Scientist: A tyrosine sits beside an aspartate on a helix of our target, an antitoxin VbhA domain-containing protein from Planctomycetota, and a 70-residue minibinder meets it with a tyrosine of its own.

The target is: MSATATPSVLDRMLDPVRDCLTPEVARRILALRADPVTQAKLDEYAEKNAGGTITPAELDEYDAMVQAGNMIAVLQAKARAVVGR

The starting binder is: EKSELKKLIKIAKKLSPEVAEAFIEAAGEYEEDEEELSDEEIEELLEKAKEENPFLAYFLRYKYYRYKRQ

Predicted structure:
Amino acid sequence: MSATATPSVLDRMLDPVRDCLTPEVARRILALRADPVTQAKLDEYAEKNAGGTITPAELDEYDAMVQAGNMIAVLQAKARAVVGR
Amino acid sequence: EKSELKKLIKIAKKLSPEVAEAFIEAAGEYEEDEEELSDEEIEELLEKAKEENPFLAYFLRYKYYRYKRQ
């Protein structure tokens, strides 16, 4: 098993955000959820992608939505570190 | 809840090491993964995770489809 790899670029770019977070703000970040409209779109695109019916334009939007979500997920990981959970 | 995050981290280690690293640091836990999740278990976990960890769940589902197609 290799040792811990070099932190990812996204992780390194967002690490300073930890210094901006109070525990109160971190808890609010951890409470963030996708709104129902966004969730429905993500579910639709996931189904179309799995079924092979997703169009190139839809796939571009799906990828963009997923990448934005990834940024939020990493931000939530930083928030967990602040509150210790 | 904590068990869900640990399982999501396990999936992330295979699909997106950079995301896994961020969550391992936050969780304060690292455990060698001896148990493999079946495709059915992964899909079930990612569907259930939409409630508490939607952003990570949708990201990992996207990566999982790409992983399966390689």

Colleague: The structures and effects we discuss are computed predictions, plausible but never measured.

Scientist: The first trial pairs E25F and E51N. Binder Glu25, on helix 2, forms salt bridges with target Arg18 and Lys78, near Asp11 and Asp15. Binder Glu51, on helix 3, makes a backbone hydrogen bond to target Arg33.

Colleague: Predicted binding is unchanged, so the start remains the parent, our running best. Phe25 has no stable partner, while Asn51 keeps the bond. Lost attraction may offset relieved repulsion.

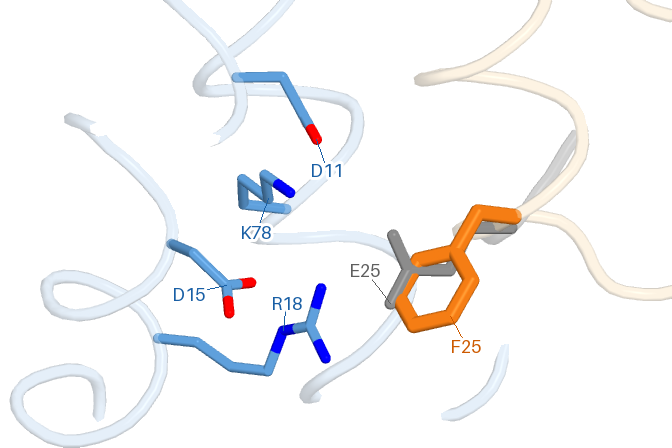
E25F with target Asp11, Asp15, Arg18 and Lys78; the old side chain is gray, the new orange and the target's residues blue. Here and below, any dashes link polar atoms that lie close in one sampled model; the discussion ignores those that don't recur across predictions.

Scientist: What about E18M with Y62E? Binder Glu18 touches target Ser8. Binder Tyr62, on helix 4, lies against target Tyr62 and Val66 and hydrogen-bonds to Asp63.

Colleague: The pair is predicted to impair binding severely. No reliable pose emerges, though a carboxylate beside target Asp63 would plausibly be repelled.

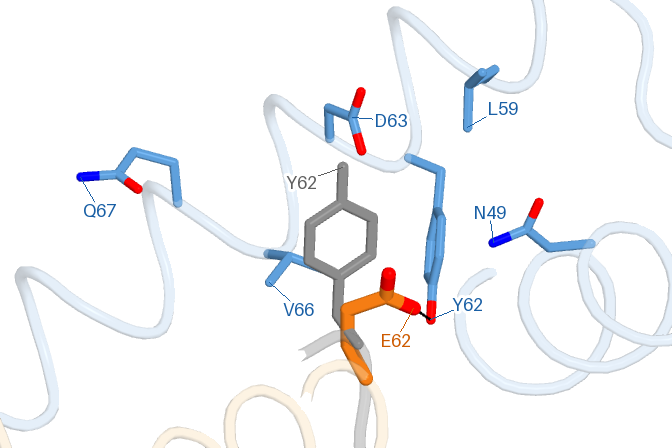
Y62E with target Tyr62, Asp63 and Val66.

Scientist: And P54W with Y58L? On helix 4, Pro54 touches target Arg33, while Tyr58 meets target Gln39 and Leu42 and hydrogen-bonds to Asp43.

Colleague: They are expected to reduce affinity greatly. The binder cannot be placed with confidence, so contacts offer no explanation.

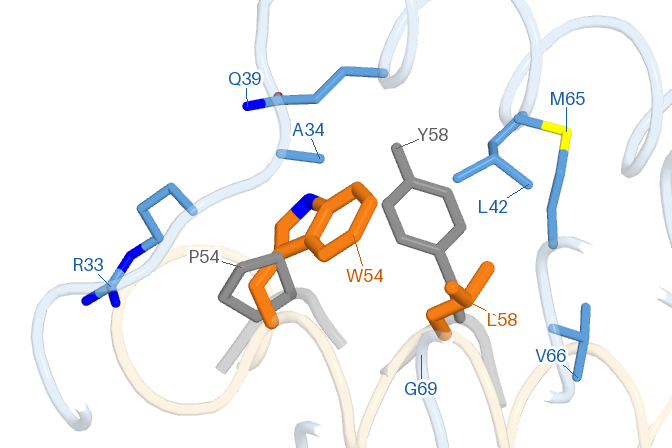
Y58L and P54W with target Arg33, Gln39 and Leu42.

Scientist: E25D shortens the glutamate bridging target Arg18 and Lys78, and R69K changes a loop residue grazing target Asn49.

Colleague: Expected affinity stays about level. Asp25 keeps the Arg18 bridge and Lys69 has no lasting contact, suggesting the Lys78 bridge is dispensable here.

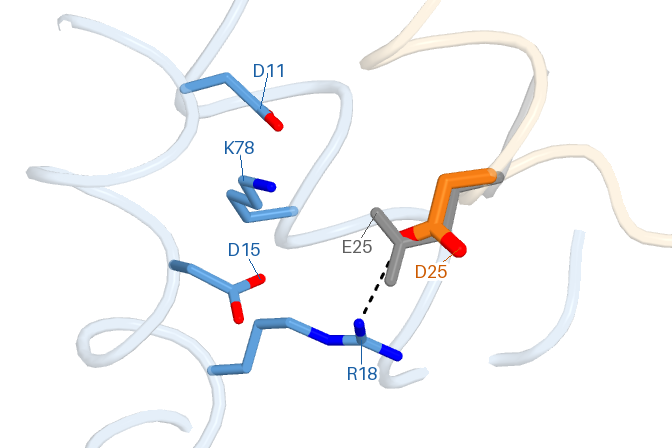
E25D with target Asp15, Arg18 and Lys78.

Scientist: What of V19Q and A26D, on helix 2? Val19 brushes target Asn70 and Val74, and Ala26 rests on target Ala77 and Ala81.

Colleague: Predicted binding is similar. Gln19 hydrogen-bonds to Asn70 while Asp26 loses its packing, so the effects may cancel.

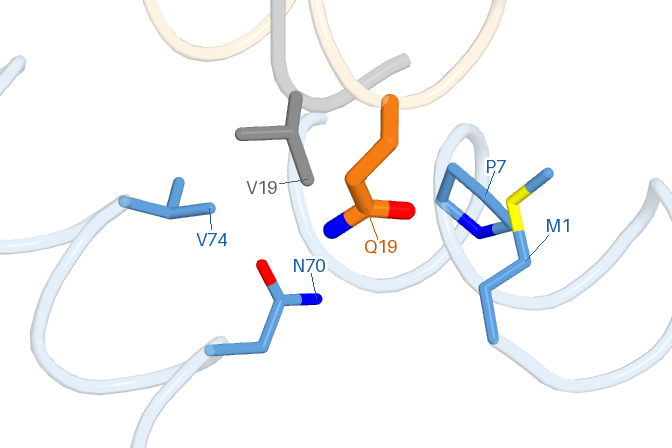
V19Q with target Asn70 and Val74.

Scientist: V19I changes the same lightly touching valine, and E21I replaces a glutamate without a steady partner.

Colleague: The variant is predicted to bind about as well as the parent. Ile19 meets target Val74, and Ile21 meets target Ala5, Thr6 and Pro7, but this packing apparently adds little.

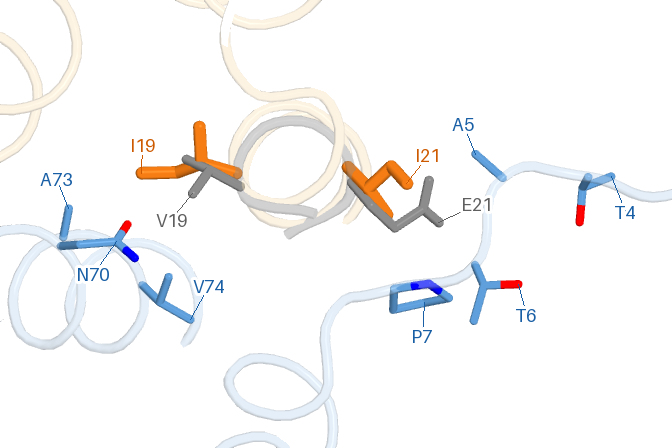
E21I and V19I with target Ala5, Thr6, Pro7 and Val74.

Scientist: How about F23Y with Y62L? Binder Phe23 rests on target Ala73 and Ala77, and binder Tyr62 bonds to target Asp63.

Colleague: This design is predicted to bind more weakly. Tyr23 gains a hydrogen bond to Ala73's backbone. Leu62 still touches target Tyr62 and Val66 but loses Asp63, which may be the cost.

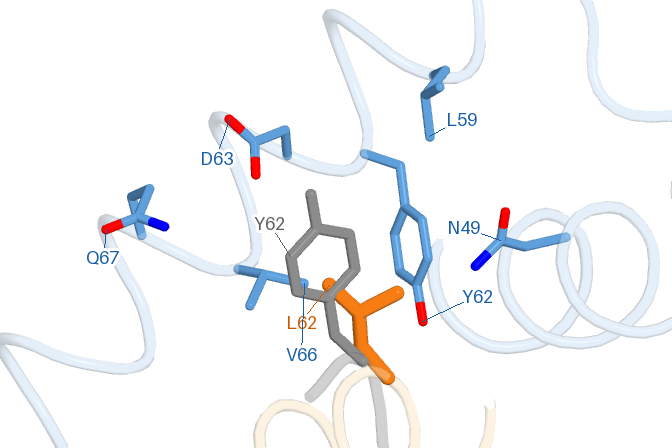
Y62L with target Tyr62, Asp63 and Val66.

Scientist: And K14E with V19A? Lys14, on helix 1, has no steady partner, and Val19 brushes target Asn70 and Val74.

Colleague: The pair is predicted to improve binding, giving a new parent. The pose shifts: Glu14 touches target Ala5 and bonds backbone to backbone with Ser8, while Ala19 grazes target Ala77. Binder Leu15 settles on target Asn70 and Val74, and binder Ser16 hydrogen-bonds to target Asp11, though Tyr58 loses its bond to target Asp43. The new seating probably helps, but neither mutation can be credited alone.

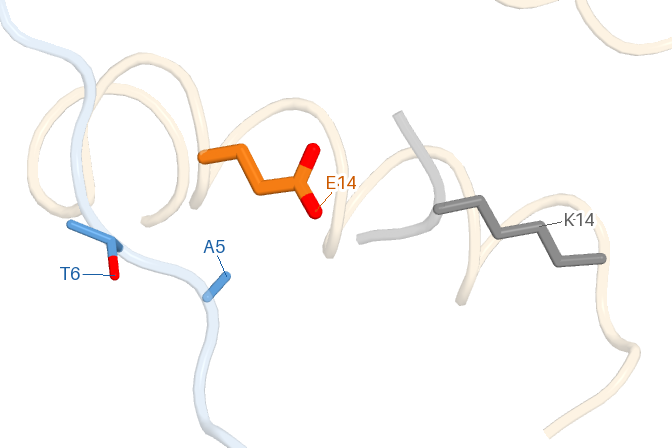
K14E with target Ala5 and Thr6, the old binder laid onto the new pose.

Scientist: From that parent, E14R changes the residue beside target Ala5 and Ser8, and R66K changes one touching target Leu59.

Colleague: They are expected to reduce affinity sharply. In a shifted pose, Arg14 only skims the target and Lys66 disengages. Binder Leu15 loses target Asn70 and Ser16 loses its bond, so disrupted seating may be responsible.

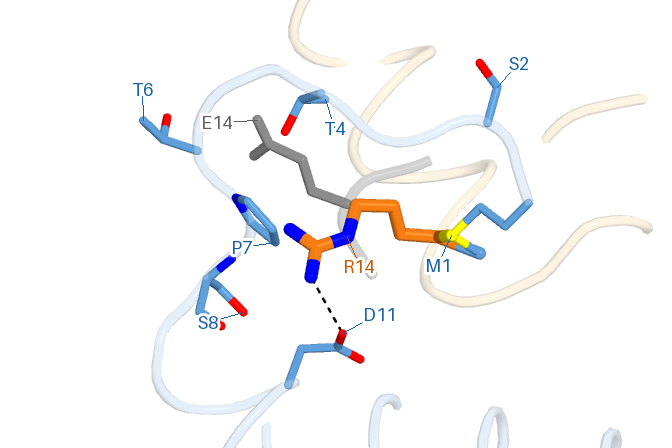
E14R with target Pro7, Ser8 and Asp11, the old binder laid onto the new pose.

Scientist: Y58R and R61Y swap side chains on helix 4. Tyr58 touches target Leu42, while Arg61 bridges to target Asp43 and touches Ala46.

Colleague: The swap is predicted to impair binding greatly. Arg58 keeps Leu42 and takes over the bridge, and Tyr61 keeps Ala46. Yet the pose moves and the same Leu15 and Ser16 contacts vanish from the binder, suggesting damage at a distance.

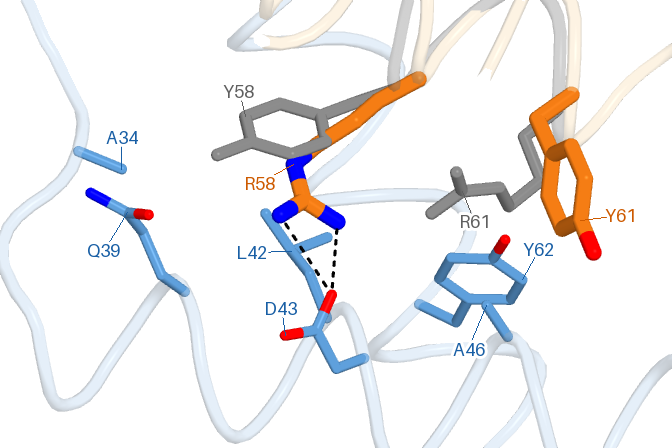
Y58R and R61Y with target Leu42, Asp43 and Ala46.

Scientist: What about L15T with N53Y? Leu15 lies on target Asn70 and Val74 with a backbone bond to Ser8, and the binder's loop residue Asn53 grazes target Arg80.

Colleague: The variant is predicted to bind far more weakly. Tyr53 lies against Arg80, while Thr15 keeps only the backbone bond. Threonine may be too short and polar to replace leucine's packing.

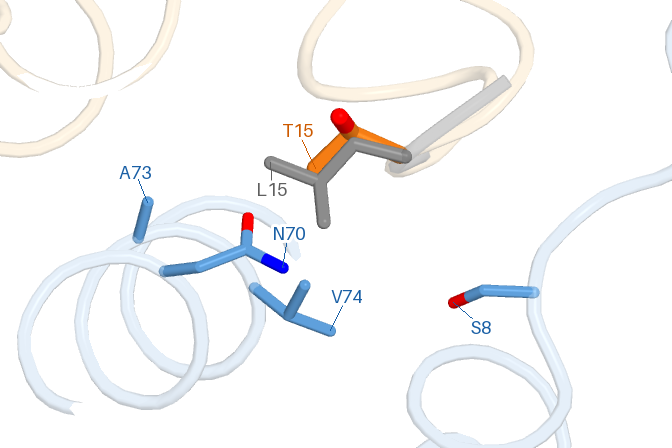
L15T with target Ser8, Asn70 and Val74.

Scientist: E14F and P54Y put aromatic rings where the binder touches target Ala5, Ser8 and Arg33.

Colleague: They are expected to reduce affinity drastically. With no dependable pose the cause is uncertain, though proline may suit the start of helix 4 better than a bulky ring.

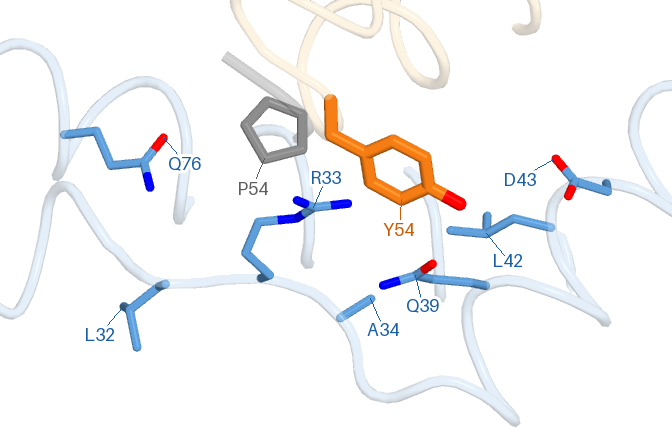
P54Y with target Leu32, Arg33 and Ala34.

Scientist: And S16P with Y62F? Binder Ser16 and Tyr62 hydrogen-bond to target Asp11 and Asp63, respectively.

Colleague: These mutations are predicted to impair binding severely. Both new residues still pack against the target, but neither bond survives, and binder Glu18 loses the parent's salt bridges to target Arg18 and Lys78. Either missing hydroxyl could matter.

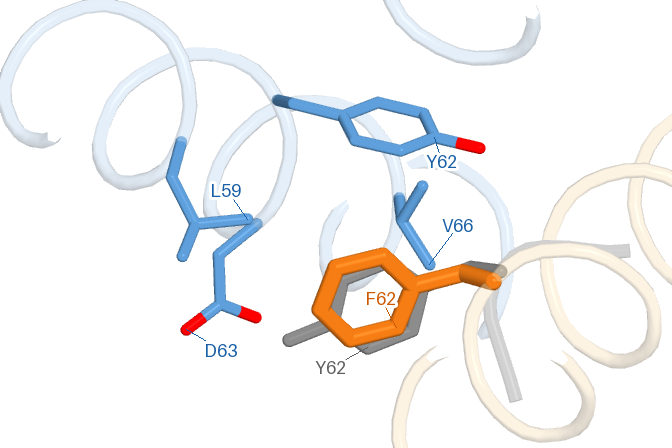
Y62F with target Tyr62, Asp63 and Val66.

Scientist: K50A changes a helix 3 lysine with no steady contact in this parent, and Y62I replaces the tyrosine facing target Asp63.

Colleague: This design is predicted to bind much more weakly. Ala50 stays unengaged, Ile62 hardly reaches target Tyr62 and Val66, and helix 4 loses packing on target Ala46, Ala50 and Gly69. A short, branched side chain probably fits poorly here.

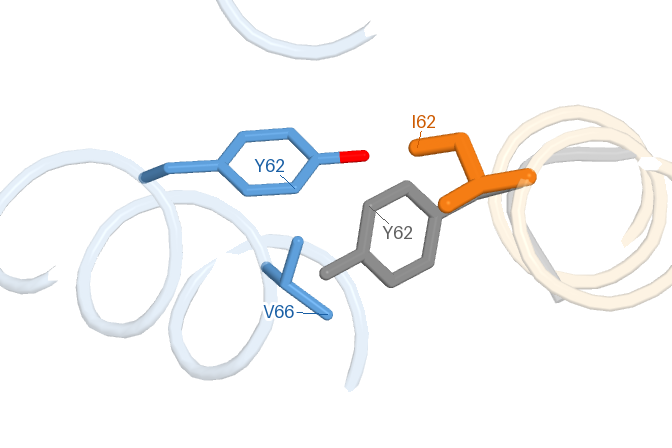
Y62I with target Tyr62 and Val66, the old binder laid onto the new pose.

Scientist: What of E4P with A22T? Neither Glu4, on helix 1, nor Ala22, on helix 2, touches the target consistently.

Colleague: They are expected to enhance affinity, and this design becomes the parent. Pro4 has no stable partner and Thr22 just brushes target Arg80. Binder Glu52 gains a salt bridge to that arginine, and binder Ser16 reaches target Val74, so the benefit may be indirect.

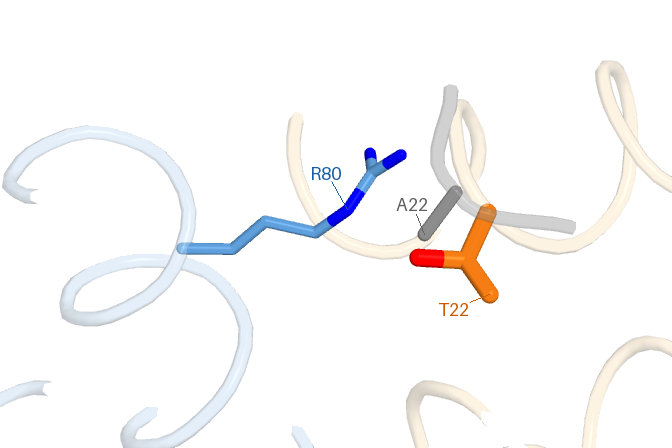
A22T with target Arg80.

Scientist: D33K changes a loop residue without a steady partner, and E52V replaces the glutamate bridging to target Arg80.

Colleague: The pair is predicted to impair binding. Lys33 remains unengaged, and Val52 makes only a backbone hydrogen bond to Arg80. Losing the charge pair is the likely reason.

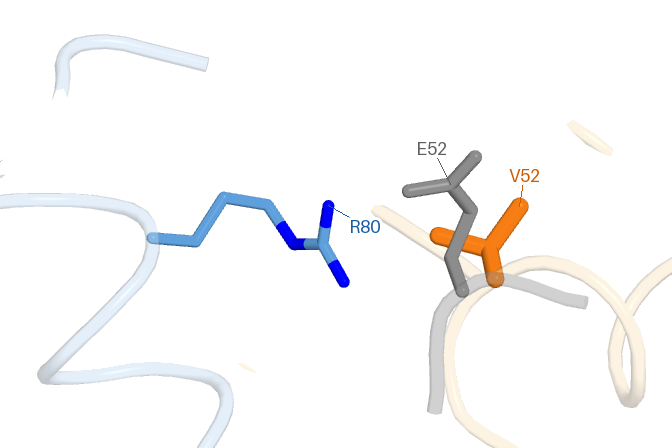
E52V with target Arg80.

Scientist: And E18F with P54T? Binder Glu18 bridges to target Arg18 and Lys78, near Asp11 and Asp15, while binder Pro54 touches target Arg33.

Colleague: The variant is predicted to bind far more weakly. Phe18 lies on target Ala77 and Ala81, and Thr54 keeps Arg33 while bonding to target Ala34's backbone. These contacts apparently cannot replace the salt bridges, proline's rigidity, or both.

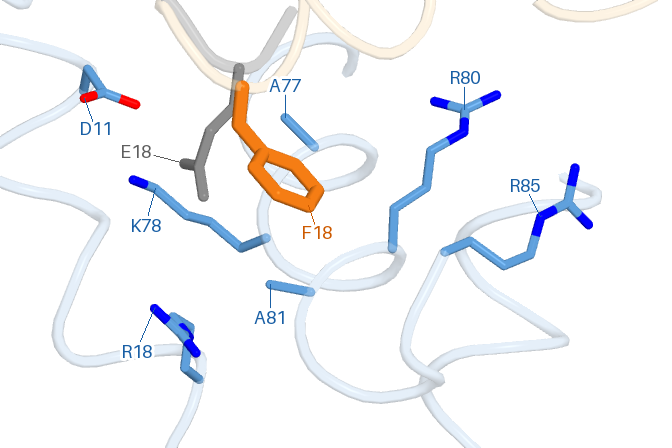
E18F with target Arg18, Ala77, Lys78 and Ala81.

Scientist: Which design is best overall?

Colleague: The one carrying E4P, K14E, V19A and A22T. It is predicted to bind much more tightly than the start, with a confidently modelled interface.

Its sequence is: EKSPLKKLIKIAKELSPEAAETFIEAAGEYEEDEEELSDEEIEELLEKAKEENPFLAYFLRYKYYRYKRQ

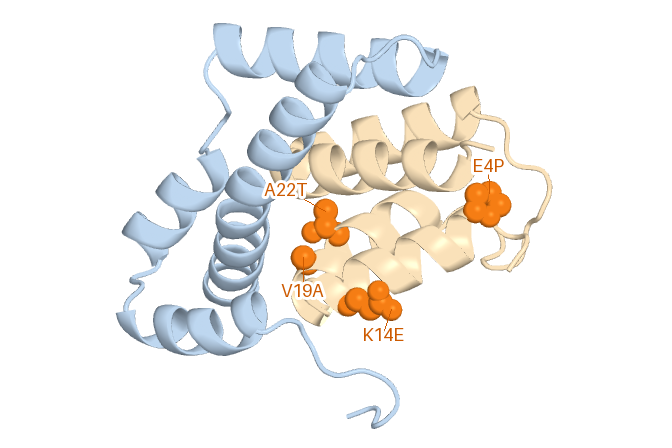
The final complex, with the target pale blue, the binder pale orange and side chains differing from the start as orange spheres.

Scientist: So what does this target want from a binder?

Colleague: The predictions favor an aromatic face on helix 4: Phe55 on target Gly69, Ile72 and Ala73, Tyr58 on target Leu42, and Phe59 on target Val66 and Asn70. Binder position 62 seems to need tyrosine, offering a ring for packing and a hydroxyl for target Asp63.

They also favor a second foothold, with Glu14's backbone on target Ser8, hydrophobic Leu15 on target Val74 and Ser16 bonding to target Asp11. Complementary charges complete the interface: binder Glu18 with target Arg18 and Lys78, Glu52 with target Arg80, and Arg61 with target Asp43.

They disfavor replacing binder Tyr62 or Pro54, shortening Leu15, swapping Tyr58 and Arg61, or trading Glu18 or Glu52 for hydrophobic residues. Because every trial pairs two mutations, each single-position preference remains an inference.